The target is a DUF2185 domain-containing protein from Actinokineospora alba.

Target sequence: MGAMKSKPKPSRKVYTTKPVVEGERVVWVCHDEDGDWQFFGETYVCEDDGRIIHLGHLLDQDESLRQVLHMPIGFAATRNDETSGWDIAPYEEDDDDEED

Starting antibody Fv, with each chain numbered sequentially: VH: QVQLQQSGTELKKPGASVKISCKATGYTLKYDATEWIKQRPGHGLEWIGEIVAFDGRSNYNENFKGKATFTANTSSNTVYMQLSSLTSEDSAVYYCARLPWGGKLDYWGQGTLVTVSA VL: DIVMTQSQKFMSTSVGDRVSVTCKASQNIYSNLAWYQEKPGQSPKTLIYSATNRASGVPDRFTGSASGTDFTLTITNVQSEDLAEYFCQQSYDDEITFGGGTKLEIK

Structure prediction before any mutation:
Amino acid sequence: MGAMKSKPKPSRKVYTTKPVVEGERVVWVCHDEDGDWQFFGETYVCEDDGRIIHLGHLLDQDESLRQVLHMPIGFAATRNDETSGWDIAPYEEDDDDEED
Amino acid sequence: QVQLQQSGTELKKPGASVKISCKATGYTLKYDATEWIKQRPGHGLEWIGEIVAFDGRSNYNENFKGKATFTANTSSNTVYMQLSSLTSEDSAVYYCARLPWGGKLDYWGQGTLVTVSA
Amino acid sequence: DIVMTQSQKFMSTSVGDRVSVTCKASQNIYSNLAWYQEKPGQSPKTLIYSATNRASGVPDRFTGSASGTDFTLTITNVQSEDLAEYFCQQSYDDEITFGGGTKLEIK
């Protein structure tokens, strides 16, 4: 089976952080190995600040996120600021998921 | 411990409405998705839809648009499903279930039996 | 819409046997499949998530496997308490859909 070509719908549940929901700019987007979407800002957060929302909420806040929704599974996008383009590349999963 | 406690059995007449509650303990409900599922004998499990109280949005199975409406009271850690214009086809057991970050339906409510009879 | 098909509605087996419950997705869902057990008079209980991972407290005689869009729940050394209905479920897209269920009877 080939990769899914369609963009996620606004009704798609996605993962983000409390700072992003409160207005922080998204600088990292990931379409991970399970097909989930993650939208993170610059602020490092702990697990308690993770949030589930519908994609439409984020698109209402920042329409530029539409530019990365074509990413296939296994890709991530990064940017430095609102005016820079997205740097899209395959991501490497970090084995060190446990806290030290 | 994580628990989902649903309101009790409902006996209704056709054309009425019903509101089923689902109260969470052991976690903050508004940050997870809460799924609603219908079960009738011989028809298996049907997904009705979901609510994420934090973002103020719900997503409904097309077959239940206009039938089901979800609401939440985050101060009481409770979500609700209202079913309108009841018919005998709405007679079923209704479940709420948690879908957490990274999600599977890991905790289910005990179910609410709704019986619609003339 | 993703359709989940459990082609066997009923299966009969005996204590000690091996039985496999199958489920087919209408499109690629990757590992986004769960298996649930519903015993008479009880709410559903999660057995398997992410196609192959056993939920906490589930005996190791329950295993999940996948090949493409074909998913299997295998029960070895079947016990009398395994009398239940078994459902598969996908969560890949923005909707959740369930298979039609398979009732397992113990002779």

All structures and binding outcomes described here come from a prediction model, and none has been measured.

## Mutant 1: VH A33M

VH A33M is predicted to bind more tightly than the starting design. The alanine, in CDR-H1, reaches only target K13. Methionine keeps that contact and extends to target I52, I53 and H54, so its long, flexible side chain probably fills space against this strand. Nearby, VH Y31 gains target K18, V21 and E22, while CDR-H2 gives up some contact with I53 and H54. This mutant becomes the reference.

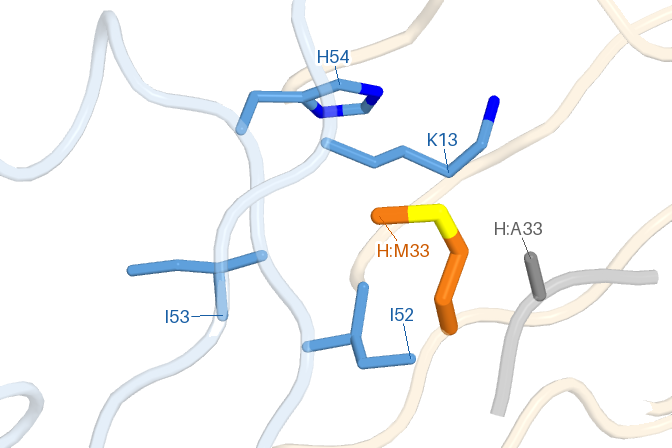
VH A33M beside target K13, I52, I53 and H54, with the old side chain gray, the new one orange and target residues blue. Only one of the repeated predictions is pictured each time, with dashes for its possible hydrogen bonds; some don't hold up in repeat predictions, and the text doesn't count them.

## Mutant 2: VH Y31H/D55L

VH Y31H/D55L is predicted to bind worse than the reference. VH Y31 lies against target K18, V21, E22 and R51 and hydrogen bonds to E22, whereas the shorter histidine only grazes them. In CDR-H2, leucine trades a hydrogen bond to target H57 for nonpolar contact with V21, I53 and H57. Losing the tyrosine's reach is a plausible cost, though either substitution could be responsible.

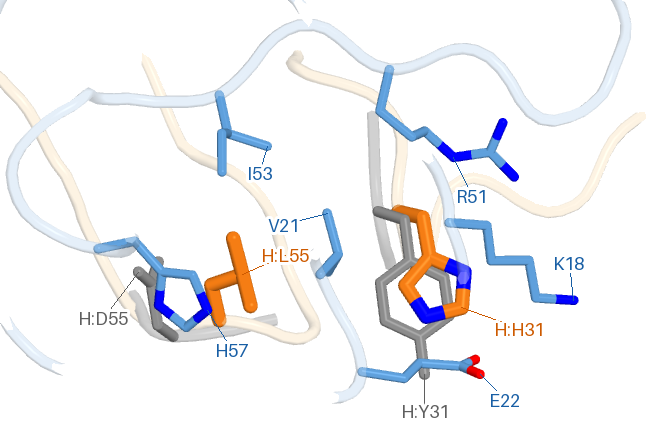
VH Y31H/D55L with target K18, V21, E22, R51, I53 and H57.

## Mutant 3: VL D94S

VL D94S is predicted to be harmless, with binding about unchanged. Like the aspartate, serine at this CDR-L3 position rests against target S11, hydrogen bonds to it and makes a backbone hydrogen bond with target K13. The negative charge therefore looks dispensable. With nothing gained, the reference keeps D94.

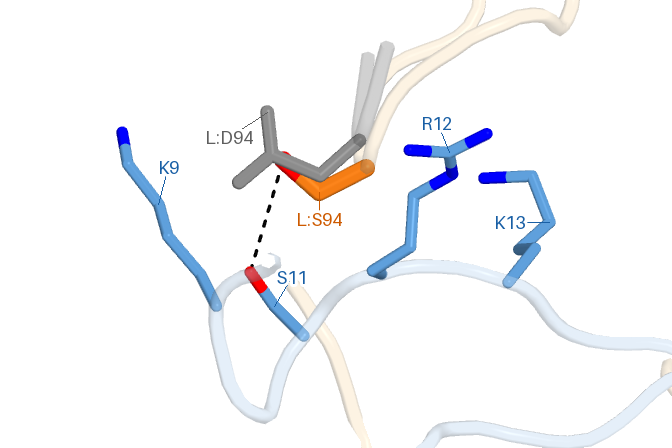
VL D94S near target K9, S11, R12 and K13.

## Mutant 4: VH D32S

VH D32S is predicted to diminish binding. Both side chains make only marginal contact with target R51 from CDR-H1, so the contacts do not explain the loss. Longer-range attraction between the aspartate and the arginine is one possibility.

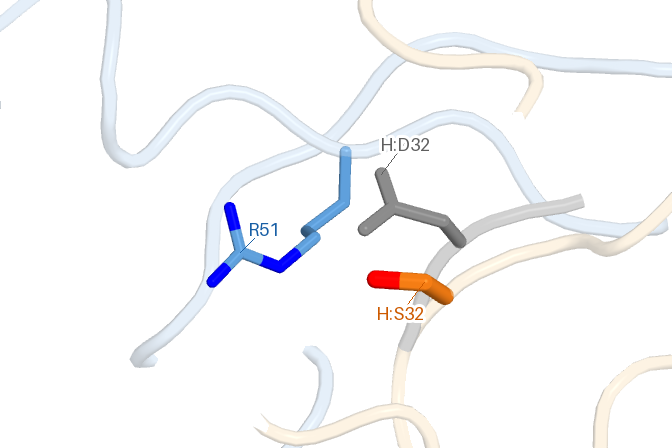
VH D32S beside target R51.

## Mutant 5: VL Y30L/D94T

VL Y30L/D94T is predicted to bind far more weakly. In CDR-L1, Y30 spans target D34 and I73, but leucine reaches only D34. VL Y92 also loses its contact with target G35 and its backbone hydrogen bond with R12. Threonine preserves the interactions of VL D94, so the visible damage points toward position 30, without clearing D94T.

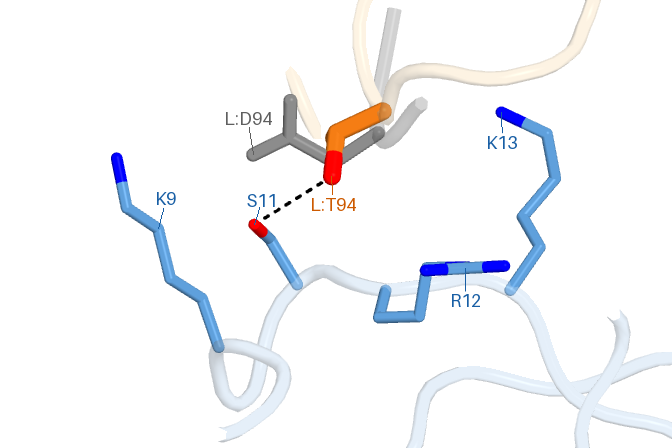
VL D94T with target K9, S11, R12 and K13.

## Mutant 6: VH M33W/W101V

The pair VH M33W/W101V is predicted to be very harmful. In the reference, VH M33 fits against target K13 and I52 to H54, while W101 of CDR-H3 covers target Y15, F40, G50 and R51. The mutant cannot be placed reliably on the target, so its contacts are unknown. Tryptophan may be too bulky at 33, valine too small at 101, or both.

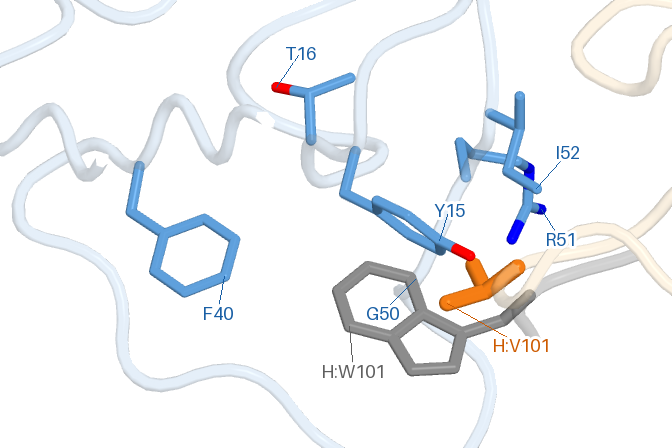
VH W101V, laid onto the reference pose, with target Y15, T16, F40, G50, R51 and I52.

## Mutant 7: VH S58G / VL Y30L

Combining VH S58G with VL Y30L is predicted to weaken binding. Position 58, in CDR-H2, hardly engages target H54 as either serine or glycine, and VL L30 again misses target I73. Also gone are the hydrogen bonds from VH R57 to target G56 and from VL Y92 to target R12, along with the contact between VH N59 and target S11. Glycine might loosen its loop, but its effect is not isolated.

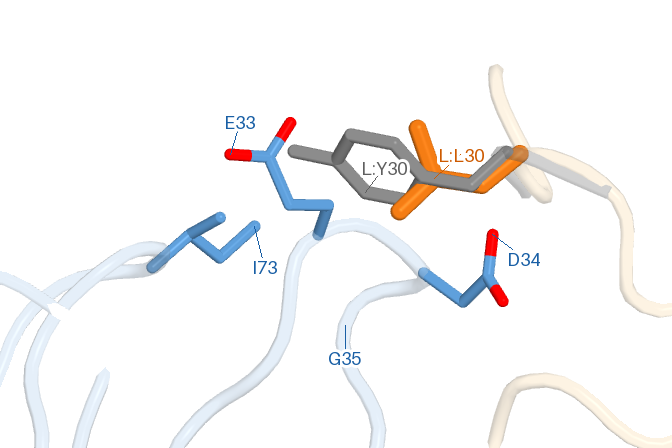
VL Y30L beside target E33, D34, G35 and I73.

## Mutant 8: VL Y30L

On its own, VL Y30L is predicted to be harmful. Leucine retains target D34 and loses I73, and VL Y92 lets go of target R12 and G35. The tyrosine ring seems both to reach I73 and to support the neighbouring CDR-L3. The larger drop in mutant 5 suggests that D94T adds a cost there, which its contacts do not explain.

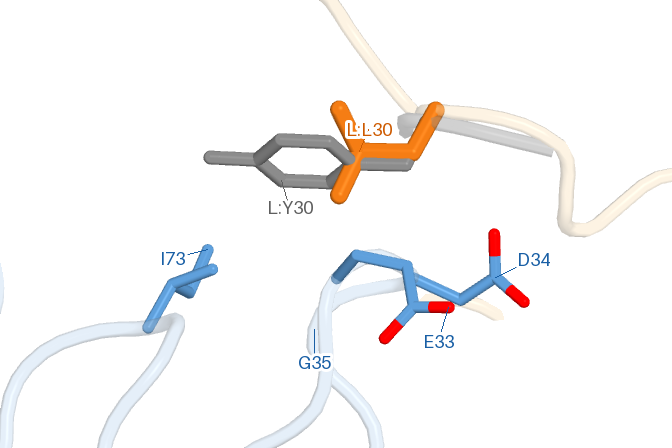
VL Y30L with target E33, D34, G35 and I73.

## Mutant 9: VH Y31E / VL D94A

With VH Y31E and VL D94A, the Fv is predicted to bind much worse. Glutamate forms a salt bridge with target R51 but abandons K18, V21 and E22 on the target helix. Alanine still touches target S11, though the hydrogen bonds with S11 and K13 disappear, as does the one from VH R57 to target G56. The new charge pair apparently cannot repay these combined losses.

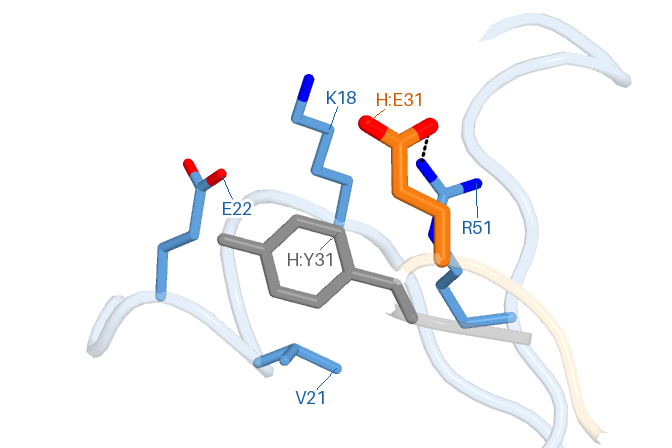
VH Y31E among target K18, V21, E22 and R51.

## Mutant 10: VH F54S/G102D

VH F54S/G102D is predicted to diminish binding sharply. F54, in CDR-H2, sets its ring against target V21 and H57, which serine scarcely reaches. G102, in CDR-H3, brushes target Y15 and I52, while aspartate finds no stable partner. Lost hydrophobic contact and an unpaired charge could both contribute, despite a new salt bridge from VH D32 to target R51.

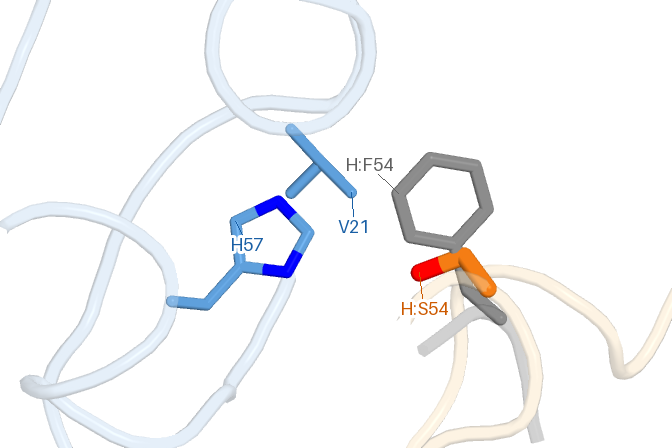
VH F54S beside target V21 and H57.

## Mutant 11: VH R57N/N59Q

Weaker binding is predicted for VH R57N/N59Q, both in CDR-H2. The arginine runs along target G56 and H57, hydrogen bonds to the G56 backbone and pairs with D60. Asparagine replaces all of this with a hydrogen bond to target H54, and VH V52 loses target I53. Glutamine keeps the contacts of N59 with target S11 and H54, making the loss of arginine's length and charge the likelier cause.

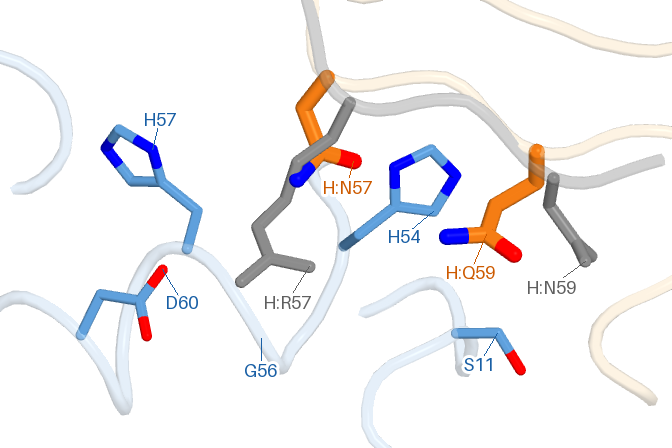
VH R57N/N59Q with target S11, H54, G56, H57 and D60.

## Mutant 12: VH N59S/G102S

VH N59S/G102S is predicted to bind worse. Serine at 59 keeps target H54 but falls short of S11, and serine at 102 has no persistent contact where glycine skimmed target Y15 and I52. VH Y31 loses target K18, and VH R57 its hydrogen bond to target G56. The gains, VH D32 with target R51, VH W101 with T16 and VL Y30 with G35, suggest a shifted fit that cannot be assigned to either substitution.

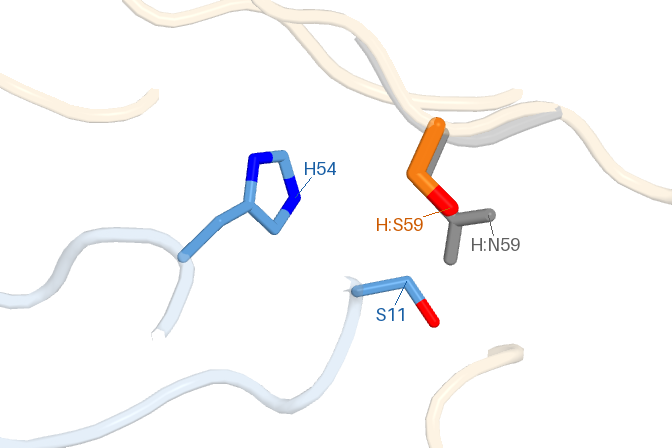
VH N59S near target S11 and H54.

## Mutant 13: VH D55P / VL N32H

Together, VH D55P and VL N32H are predicted to boost binding. Proline rests against target H57 in place of a hydrogen bond and may stiffen CDR-H2. In CDR-L1, histidine keeps the asparagine's hydrogen bond to the target D34 backbone and adds one to D36, which suits this acidic patch. VL S31 gains a backbone hydrogen bond with target D34 and VH D32 pairs with target R51, while VH V52, N59 and L99 shed some packing. Their separate contributions are unknown, and both substitutions enter the reference.

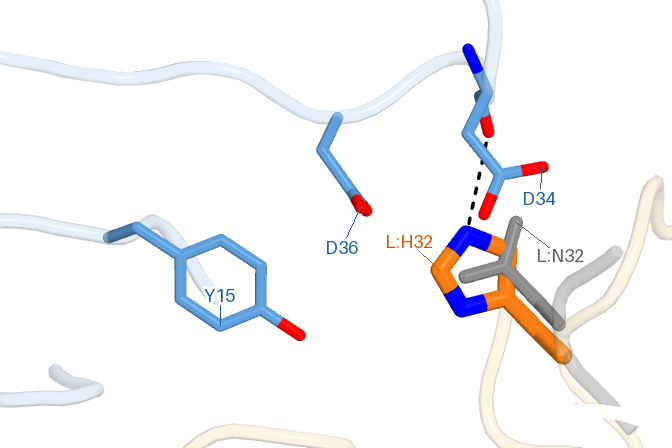
VL N32H with target Y15, D34 and D36.

## Mutant 14: VH P55D / VL Y30R

VH P55D with VL Y30R is predicted to bind more weakly than the new reference. The restored aspartate regains its hydrogen bond to target H57, and VH V52 recovers target I53. Arginine touches target D34 without forming a salt bridge and misses I73, while VL Y92 loses target G35. This resembles Y30L, although removing the proline may also matter.

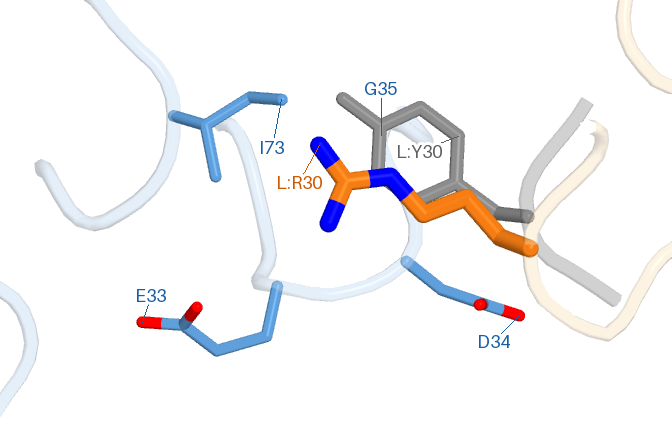
VL Y30R beside target E33, D34, G35 and I73.

## Mutant 15: VH R57Y / VL Y30F

The combination of VH R57Y and VL Y30F is predicted to be harmful. Phenylalanine holds both target D34 and I73, so those contacts need no hydroxyl. Tyrosine at VH 57 meets target H54 and G56 and hydrogen bonds to the P10 backbone, but forfeits H57, the D60 salt bridge and the G56 hydrogen bond. VH F54 also loses target H57, leaving R57Y the more probable cause.

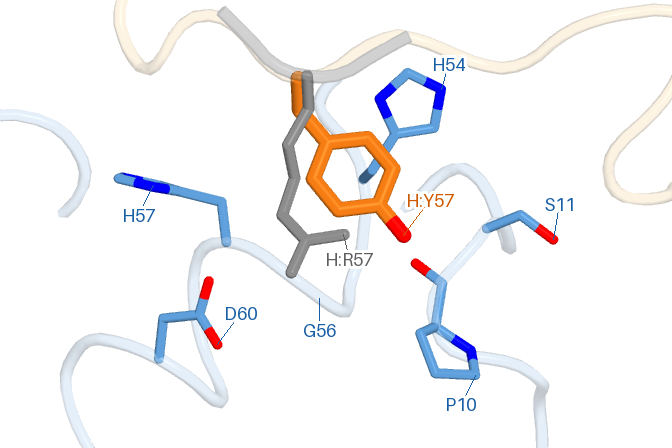
VH R57Y with target P10, S11, H54, G56, H57 and D60.

## Mutant 16: VH R57Y/N59Y

VH R57Y/N59Y is predicted to diminish binding. Y57 again turns to target P10 and H54, this time leaving G56 as well as H57 and D60. Y59 contacts target S11 as the asparagine does, and VL D94 gains a backbone hydrogen bond with target K13. Every mutant lacking R57 loses the D60 salt bridge and fares worse, which suggests that it matters, though each carries a second substitution.

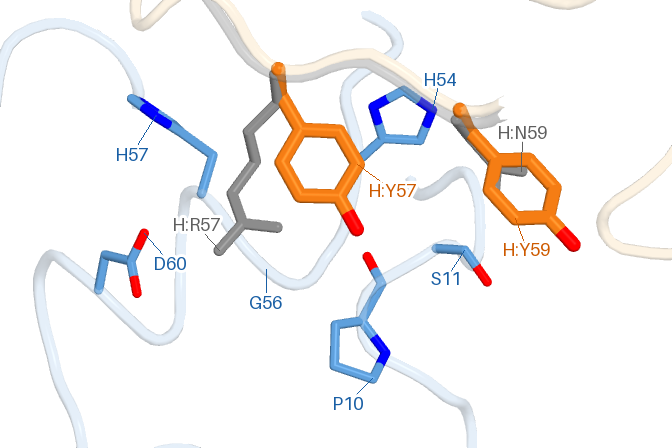
VH R57Y/N59Y near target P10, S11, H54, G56, H57 and D60.

## Mutant 17: VH E50D/P100L

VH E50D/P100L is predicted to bind better. The shorter acid in CDR-H2 keeps the salt bridge to target K13 and the hydrogen bond to H54, though it no longer lies along K13. VH E35 now pairs with that lysine too, perhaps because there is more room. VH V52 and R57 gain target H54, while VH F54 loses target V21. In CDR-H3, leucine is as peripheral to target I52 as proline was, so any effect may come through loop shape. Neither substitution is isolated, and both are kept.

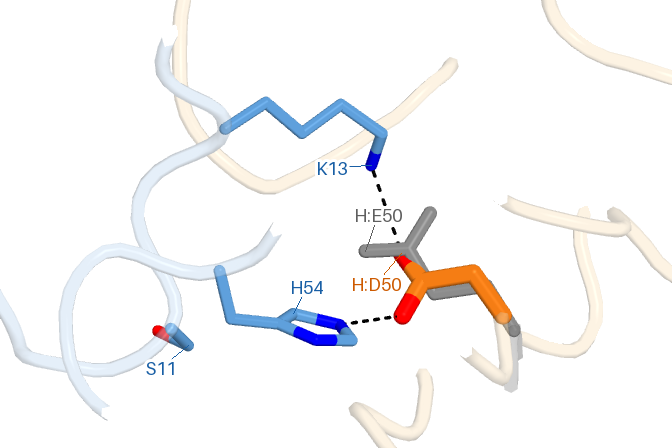
VH E50D with target S11, K13 and H54.

## What the predictions favor

The best design is mutant 17, which carries VH A33M/E50D/D55P/P100L and VL N32H and is predicted to bind far more tightly than the starting Fv.

Final sequence: VH: QVQLQQSGTELKKPGASVKISCKATGYTLKYDMTEWIKQRPGHGLEWIGDIVAFPGRSNYNENFKGKATFTANTSSNTVYMQLSSLTSEDSAVYYCARLLWGGKLDYWGQGTLVTVSA VL: DIVMTQSQKFMSTSVGDRVSVTCKASQNIYSHLAWYQEKPGQSPKTLIYSATNRASGVPDRFTGSASGTDFTLTITNVQSEDLAEYFCQQSYDDEITFGGGTKLEIK

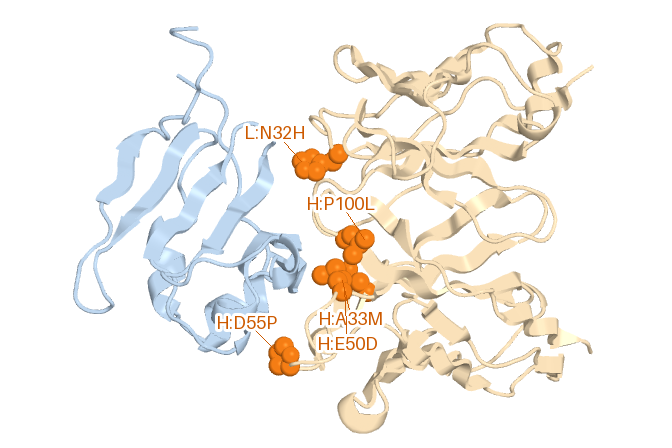
The final complex, with the target pale blue, the binder pale orange and side chains that differ from the start as orange spheres.

At the centre of the site, the predictions favor a long, flexible hydrophobic residue at VH 33, where methionine is the only gain shown by a single substitution. Around it they favor acids at VH 35 and 50 for target K13, and at VH 32 for target R51. Aromatic rings carry much of the remaining interface: VH Y31 against the helix at target K18 to E22, VH F54 against H57, VH W101 against Y15 and F40, and VL Y30 against I73. Of these, only VL Y30 is tested alone.

Toward the edges, the preferred residues are arginine at VH 57 for target D60, and a small hydrogen-bonding residue, aspartate or serine, at VL 94 for target S11. Histidine at VL 32, reaching target D36, is favored together with proline at VH 55, just as VH D50 is with L100.

The predictions argue against replacing the aromatics with smaller or charged side chains and against removing the charge of VH D32 or R57. More tentatively, they disfavor a side chain at VH G102 and threonine or alanine at VL 94. In these models, a new salt bridge or hydrogen bond is a poor trade when it costs a broad patch of existing contact.